# Side chains at the interface of a minibinder and a DUF4258 protein

An arginine on one of the target's strands marks this site, with an aspartate on one side of it and a patch of hydrophobic residues on the other. The target is a DUF4258 domain-containing protein, and the binder is a helical minibinder of 66 residues.

Target sequence: MLVYIEVLSKLGQQIRTTKRHWDAIVGKHESVTGLEEQVKETLRNPAYVRLSKEDKAVYLYYAPYGGYFLCVVCRHLNGDGFIITAYLTDKIKKGVTVYETD

Starting binder sequence: QELEEFLEAVDEYFEKFYKQGQKAKKSGNLAAYKAAYEAVVSELRKKGLKNAVEQFESIYRVLKNQ

Predicted complex (target, then binder):
């Protein structure tokens, strides 16, 4: 098993994903094909982070990208985390804002 | 050690769930979607990987709404 994406997020969590996992995300959301660096940057320097209303361990990191937002959905686990999915969207999901940049 | 076992389990079982579960969801077969999730969780519980079970619960909830 090899870690493919690993980045320390703005919220201090070491977020990881494997190549198998990344390929599955791209297979569903082809628009994020090749956006590995943009995903890392979104986690490092998000414009917004929302806490999921459905799962208190799940955080949605958003950054502007190409007239849309890149959303990276992560689960946090005591200083670590994993990417669940990522996609481009024109809407920020409602929820509790836990971070917002100026 | 526990983190490494967790990462290997997530890597192996995530691909199985993602492929089978998303295919079932796209076809409207929500029972098969839930069954794919439950199959993964059953194997993780047999291995005693509690944190991985919680991760897949989060994965299930997030992807269910996709």
């Amino acid at each position: 098993m090899l870690v493919y994406i690993e980045v320390l997020s703005k919220l201090g969590q070491q977020i990881r994903t494997t190549k198998r996992h990344w390929d599955a995300i791209v297979g569903k959301h082809e628009s994020v094909t090749g956006l590995e660096e943009q995903v890392k940057e979104t986690l490092r320097n998000p414009a917004y982070v929302r806490l999921s209303k459905e799962d208190k361990a799940v955080y949605l990191y958003y950054a502007p990208y190409g007239g849309y937002f890149l959303c990276v959905v992560c689960r946090h686990l005591n200083g670590d985390g994993f990417i669940i999915t990522a996609y481009l969207t024109d809407k920020i999901k409602k929820g509790v804002t836990v971070y917002e940049t100026d | 050690q526990e983190l490494e076992e967790f990462l290997e389990a997530v890597d192996e079982y995530f691909e199985k769930f993602y492929k089978q579960g998303q295919k079932a969801k796209k076809s409207g077969n929500l029972a098969a979607y839930k069954a794919a999730y439950e199959a993964v969780v059953s194997e993780l519980r047999k291995k005693g990987l509690k944190n991985a079970v919680e991760q897949f619960e989060s994965i299930y909830r997030v992807l269910k709404n996709q």

All structures and outcomes here were computed from models of the interface, and none was measured.

That arginine is R75. In the starting model, the binder's third helix lay across it and the target's F82 and I84, while the first helix ran past the target's R20, H21, A24 and K28. Each variant made one change to the best design so far and was compared with that design.

## 1. D11L

D11L was predicted to bind much more weakly. The binder's D11, in the first helix, had touched the target's M1, hydrogen-bonded to T18 and formed a salt bridge with R20. Leucine is similar in size but can make neither polar interaction, a likely reason for the loss. The variant could not be placed reliably, so its own contacts were unknown.

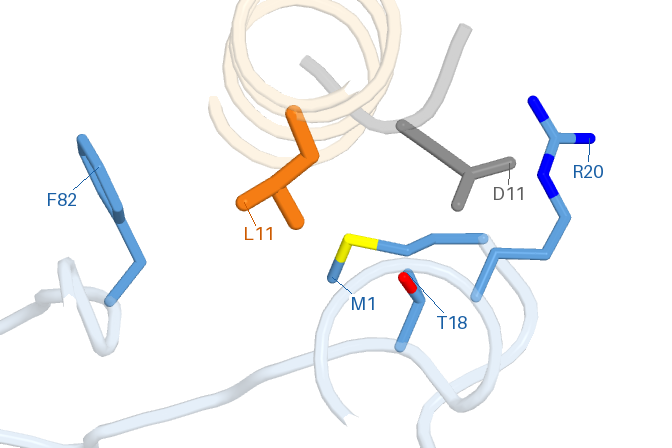
D11L near the target's M1, T18, R20 and F82, with the old side chain in gray, the new one in orange and target residues in blue. In every panel, a dashed line is a polar contact in that particular model; only those that persist from model to model count as bonds in the text.

## 2. Q55D

Q55D left predicted binding about the same. The binder's Q55, in the third helix, rested against the target's R75 and F82. Aspartate kept both contacts and added a salt bridge to R75. Stripping water from a charged group is costly, which may have cancelled the benefit of the new pair.

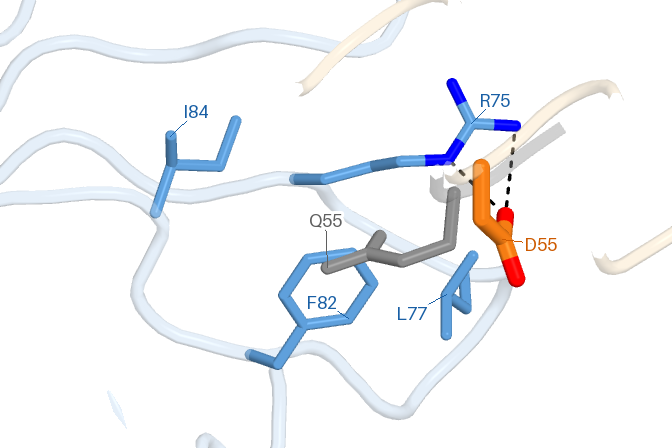
Q55D with the target's R75, L77, F82 and I84.

## 3. D11Q

With D11Q, the binder was predicted to bind far more weakly, and its position became uncertain. Glutamine can form hydrogen bonds, but it is longer than aspartate and has no charge to pair with the target's R20. Polarity alone was apparently not enough here.

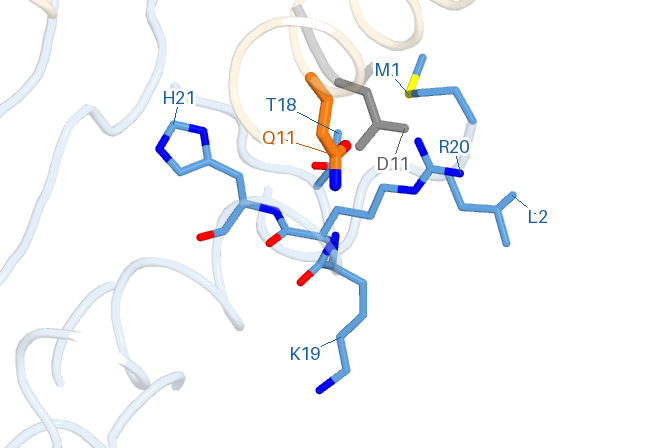
D11Q, laid onto the earlier design's pose, near the target's T18, R20 and H21.

## 4. L63Q

L63Q made no real difference to predicted binding. Near the end of the binder's third helix, L63 had leaned on the target's T85, whereas glutamine only grazed K28. The binder's Q66 gained a hydrogen bond to K28 and lost contact with Y87. This edge of the interface seemed able to trade one contact for another.

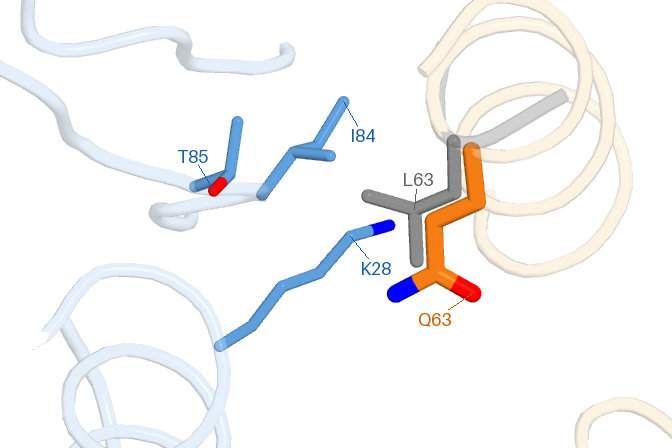
L63Q with the target's K28, I84 and T85.

## 5. E54Y

The binder carrying E54Y was predicted to bind about as tightly as before. Its third-helix glutamate had formed a salt bridge with the target's R75, which tyrosine merely brushed. The binder's Q55 picked up a hydrogen bond to R75 and a contact with L77, so either that compensated or the bridge had contributed little.

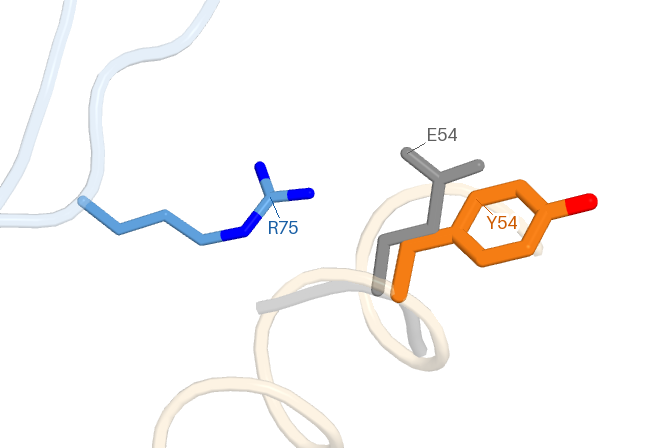
The binder's E54Y beside the target's R75.

## 6. S58R

S58R was predicted to bind much more weakly. In the middle of the binder's third helix, S58 sat against the target's R75 and hydrogen-bonded to both it and the target's D55. No dependable model of the variant emerged, but a long, positive side chain would plausibly crowd this spot and repel R75.

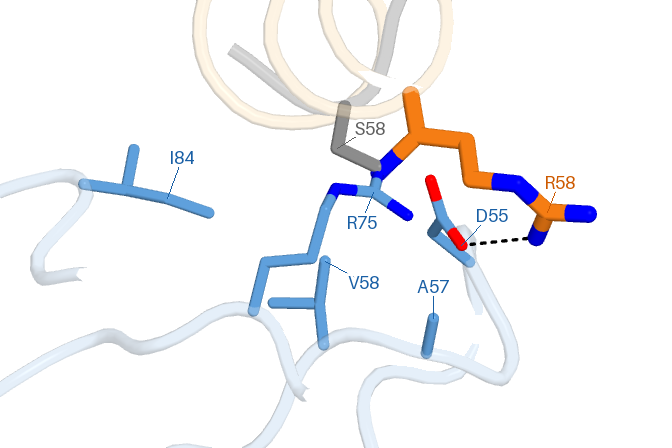
S58R among the target's D55, V58, R75 and I84.

## 7. S58L

S58L was also predicted to bind more weakly, though by less than the arginine variant, and its placement was again doubtful. Leucine carries no charge, but it adds bulk and lacks the hydroxyl that linked the target's D55 and R75. Both results suggested a need for a small hydrogen-bonding side chain.

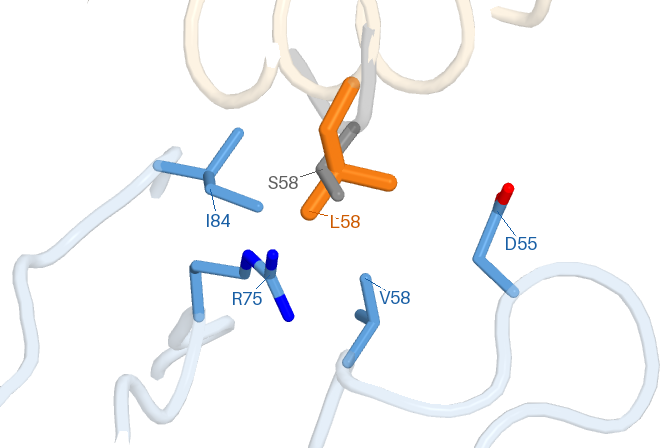
S58L among the target's D55, V58, R75 and I84.

## 8. E8S

Predicted binding was essentially unchanged by E8S. The binder's E8, in the first helix, made only glancing contact with the target's M1, and serine did the same. With so little at stake, the charge and length of this side chain seemed to matter little.

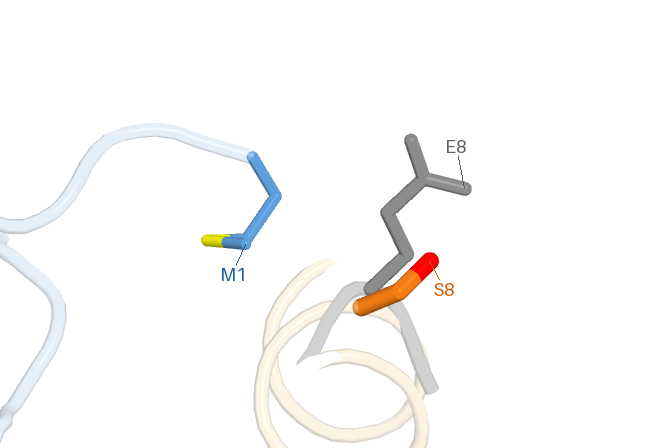
E8S beside the target's M1.

## 9. D11W

D11W was predicted to bind far more weakly, with no trustworthy arrangement of the complex. Tryptophan offers a broad surface that can stack against arginine. That evidently could not replace aspartate's charge pairing with the target's R20 and its hydrogen bond to T18.

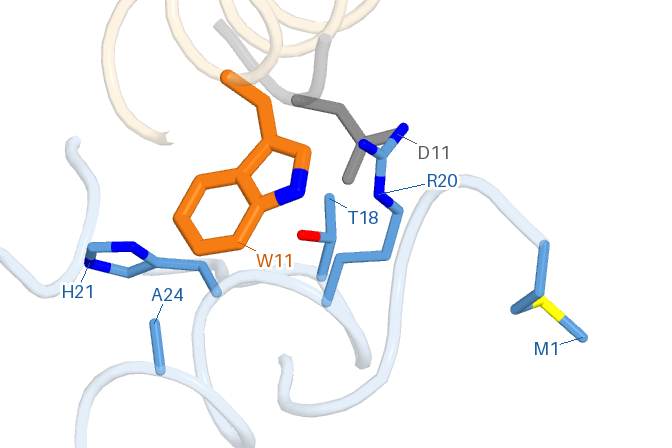
D11W near the target's T18, R20, H21 and A24.

## 10. R61L

The R61L variant was predicted to bind more weakly. R61 reached from the binder's third helix to form a salt bridge with the target's D55, in a loop. Leucine is shorter and uncharged, so losing that bridge was the likely cause, although the model was too uncertain to confirm it.

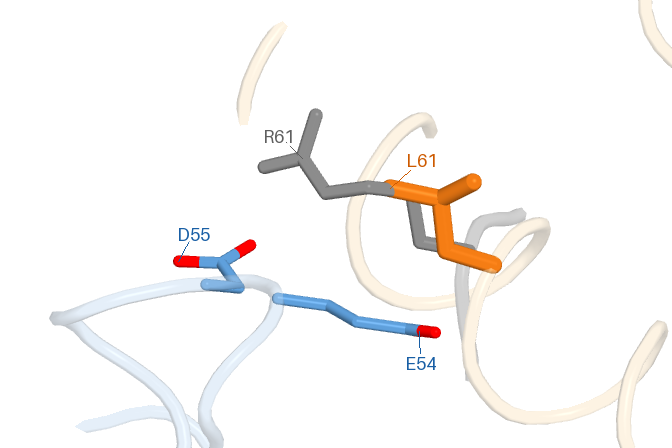
R61L near the target's E54 and D55.

## 11. R61Q

R61Q likewise was predicted to bind more weakly, and its position on the target was unresolved. Glutamine could in principle hydrogen-bond to the target's D55, yet it failed to stand in for arginine. Positive charge, perhaps together with reach, appeared to be what this acidic loop required.

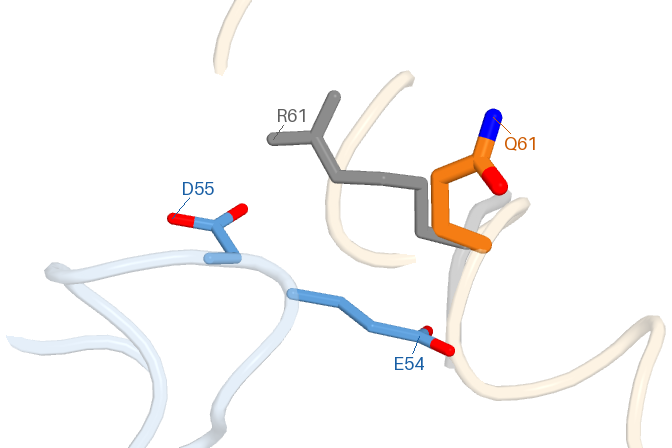
R61Q near the target's E54 and D55.

## 12. D11Y

For D11Y, the prediction was much weaker binding, without a reliable structure. Tyrosine has a hydroxyl, but carries it at the far end of a neutral ring. Like the earlier replacements here, it removed the compact negative group that had engaged the target's T18 and R20.

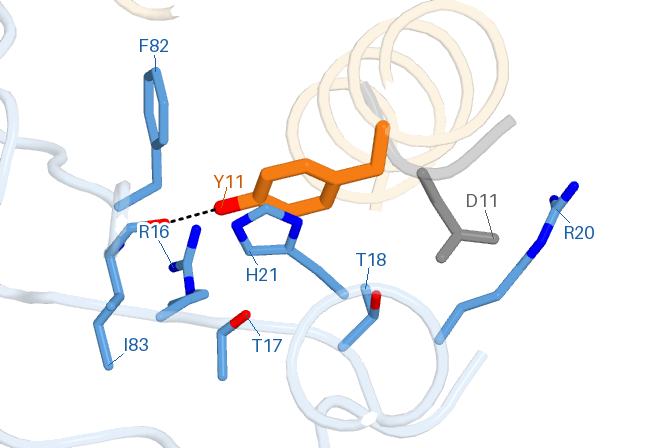
D11Y near the target's R16, T18, R20, H21 and F82.

## 13. I59P

I59P was predicted to bind far more weakly. The binder's I59 had made a hydrophobic contact with the target's I84 from within the third helix. Proline lacks the backbone NH that a helix needs, so it may have distorted the helix as well as weakening that contact. The variant's model was too doubtful to separate these effects.

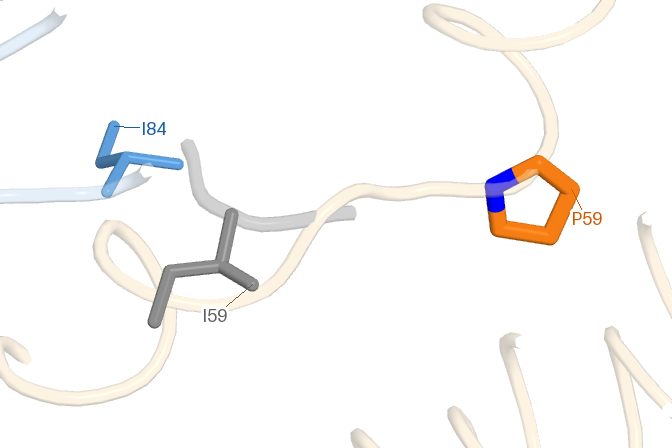
I59P, laid onto the earlier design's pose, beside the target's I84.

## 14. Q55F

Q55F was predicted to bind more tightly, and it replaced the starting sequence as the best design so far. Phenylalanine kept glutamine's contacts with the target's R75 and F82 and also reached H21 and I84, although the binder's V62 lost contact with V73. The gain from a ring, where aspartate had brought none, suggested that this spot preferred a hydrophobic side chain.

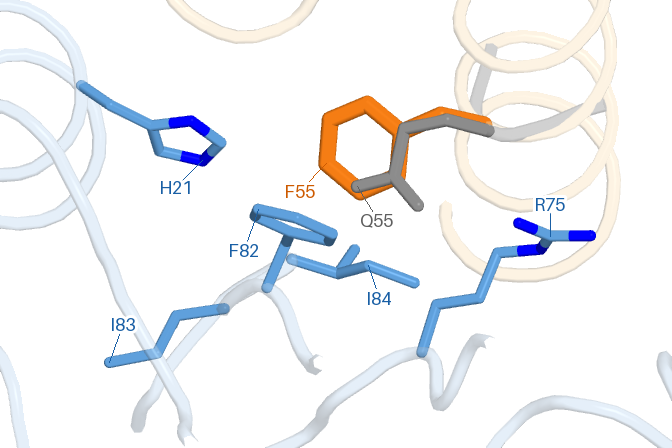
Q55F among the target's H21, R75, F82 and I84.

## 15. F55L

F55L was predicted to bind more tightly still and was carried forward. Leucine touched the target's R75 and F82 but no longer H21 or I84, so the ring's extra reach was not essential. Elsewhere, the binder's F6 met L77, its V62 regained V73, and its E54 made a backbone hydrogen bond with R75, while contacts from its Y18 to K28 and its L63 to I84 were lost. The smaller hydrophobic residue may have let the helices settle better.

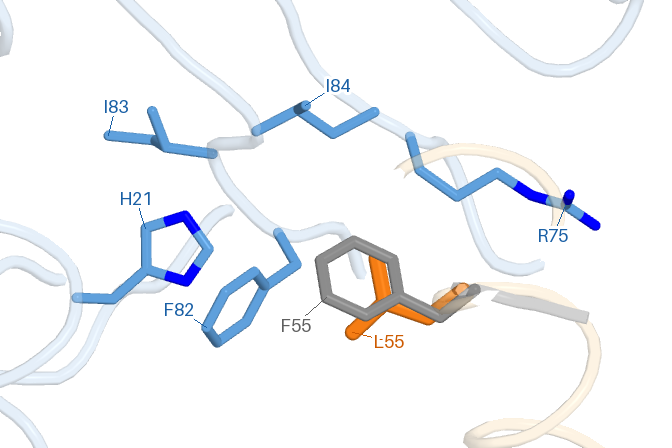
F55L among the target's H21, R75, F82 and I84.

## 16. Q22E

Added to the L55 design, Q22E was predicted to bind more tightly and became the best design so far. The binder's Q22, in the first helix, had scarcely reached the target's K28. Glutamate, nearly the same shape, formed a salt bridge with it, and no other contacts changed. The charge probably explained the gain, and may also have offset repulsion between K28 and the binder's nearby K25.

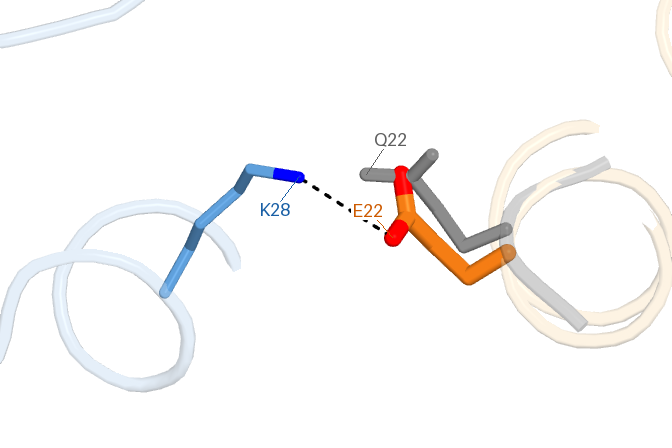
Q22E beside the target's K28.

## 17. D11E

D11E was predicted to bind more weakly than the design carrying L55 and E22. Glutamate kept the salt bridge with the target's R20 and still touched T18, but lost the hydrogen bond to T18 and the contact with L2. The binder's R61 also came close to the like-charged R75. Keeping the charge seemed to limit the damage, while the extra methylene probably spoiled the geometry.

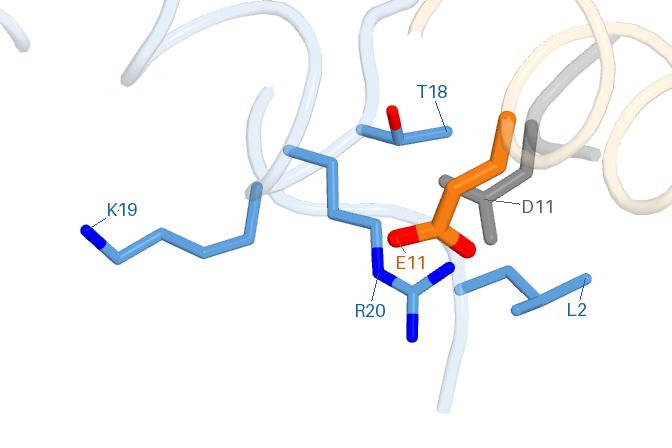
D11E with the target's L2, T18, K19 and R20.

## 18. L7I

L7I had no appreciable effect on predicted binding and was not kept. In the best design so far, the first helix's L7 only skimmed the target's L2, V3, R16 and F82. Isoleucine sat more firmly against L2, V3 and F82, and the contacts did not explain why this brought no gain.

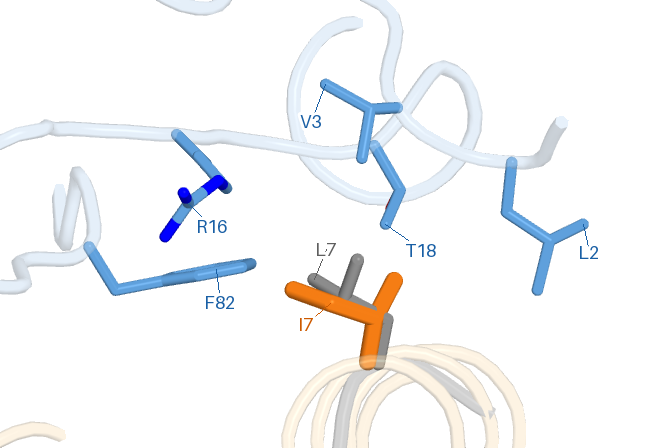
L7I with the target's L2, V3, R16 and F82.

## The resulting design

The best design overall was variant 16, which differed from the start by Q22E+Q55L. It was predicted to bind much more tightly than the starting binder, and its interface was modelled with confidence.

Final binder sequence: QELEEFLEAVDEYFEKFYKQGEKAKKSGNLAAYKAAYEAVVSELRKKGLKNAVELFESIYRVLKNQ

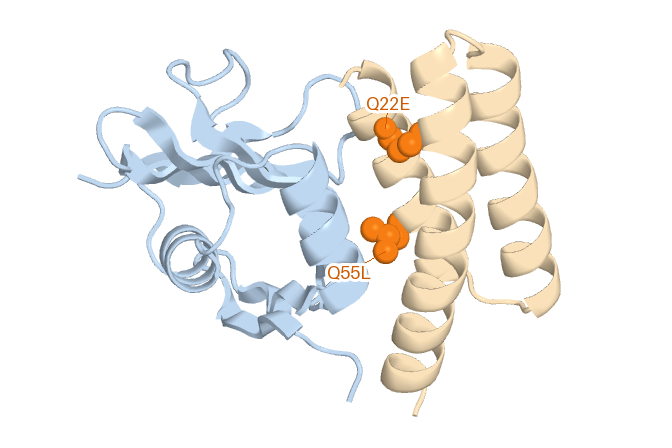
The final complex, with the target in pale blue, the binder in pale orange and the side chains that differ from the start as orange spheres.

## What this target wants from a binder

Along the binder's first helix, the predictions favored acidic side chains facing the target's basic ones. Position 11 needed aspartate, which engaged both T18 and R20, and position 22 did better with glutamate opposite K28.

Along the third helix, they favored a hydrophobic residue at position 55, leucine over phenylalanine, against the target's R75 and F82. They also favored a small serine at 58, bonding to the target's D55 and R75, and arginine at 61, pairing with that same D55. The binder's I59 and V62 covered the target's I84, though 59 was tested only with proline and 62 not at all.

The predictions argued against neutral or longer residues at binder position 11, bulk at 58, loss of the charge at 61 and proline at 59. Positions 7, 8, 54 and 63 each tolerated the one change tried. A new salt bridge did not guarantee a predicted gain: one helped at position 22, while at 55 the models preferred a hydrophobic side chain.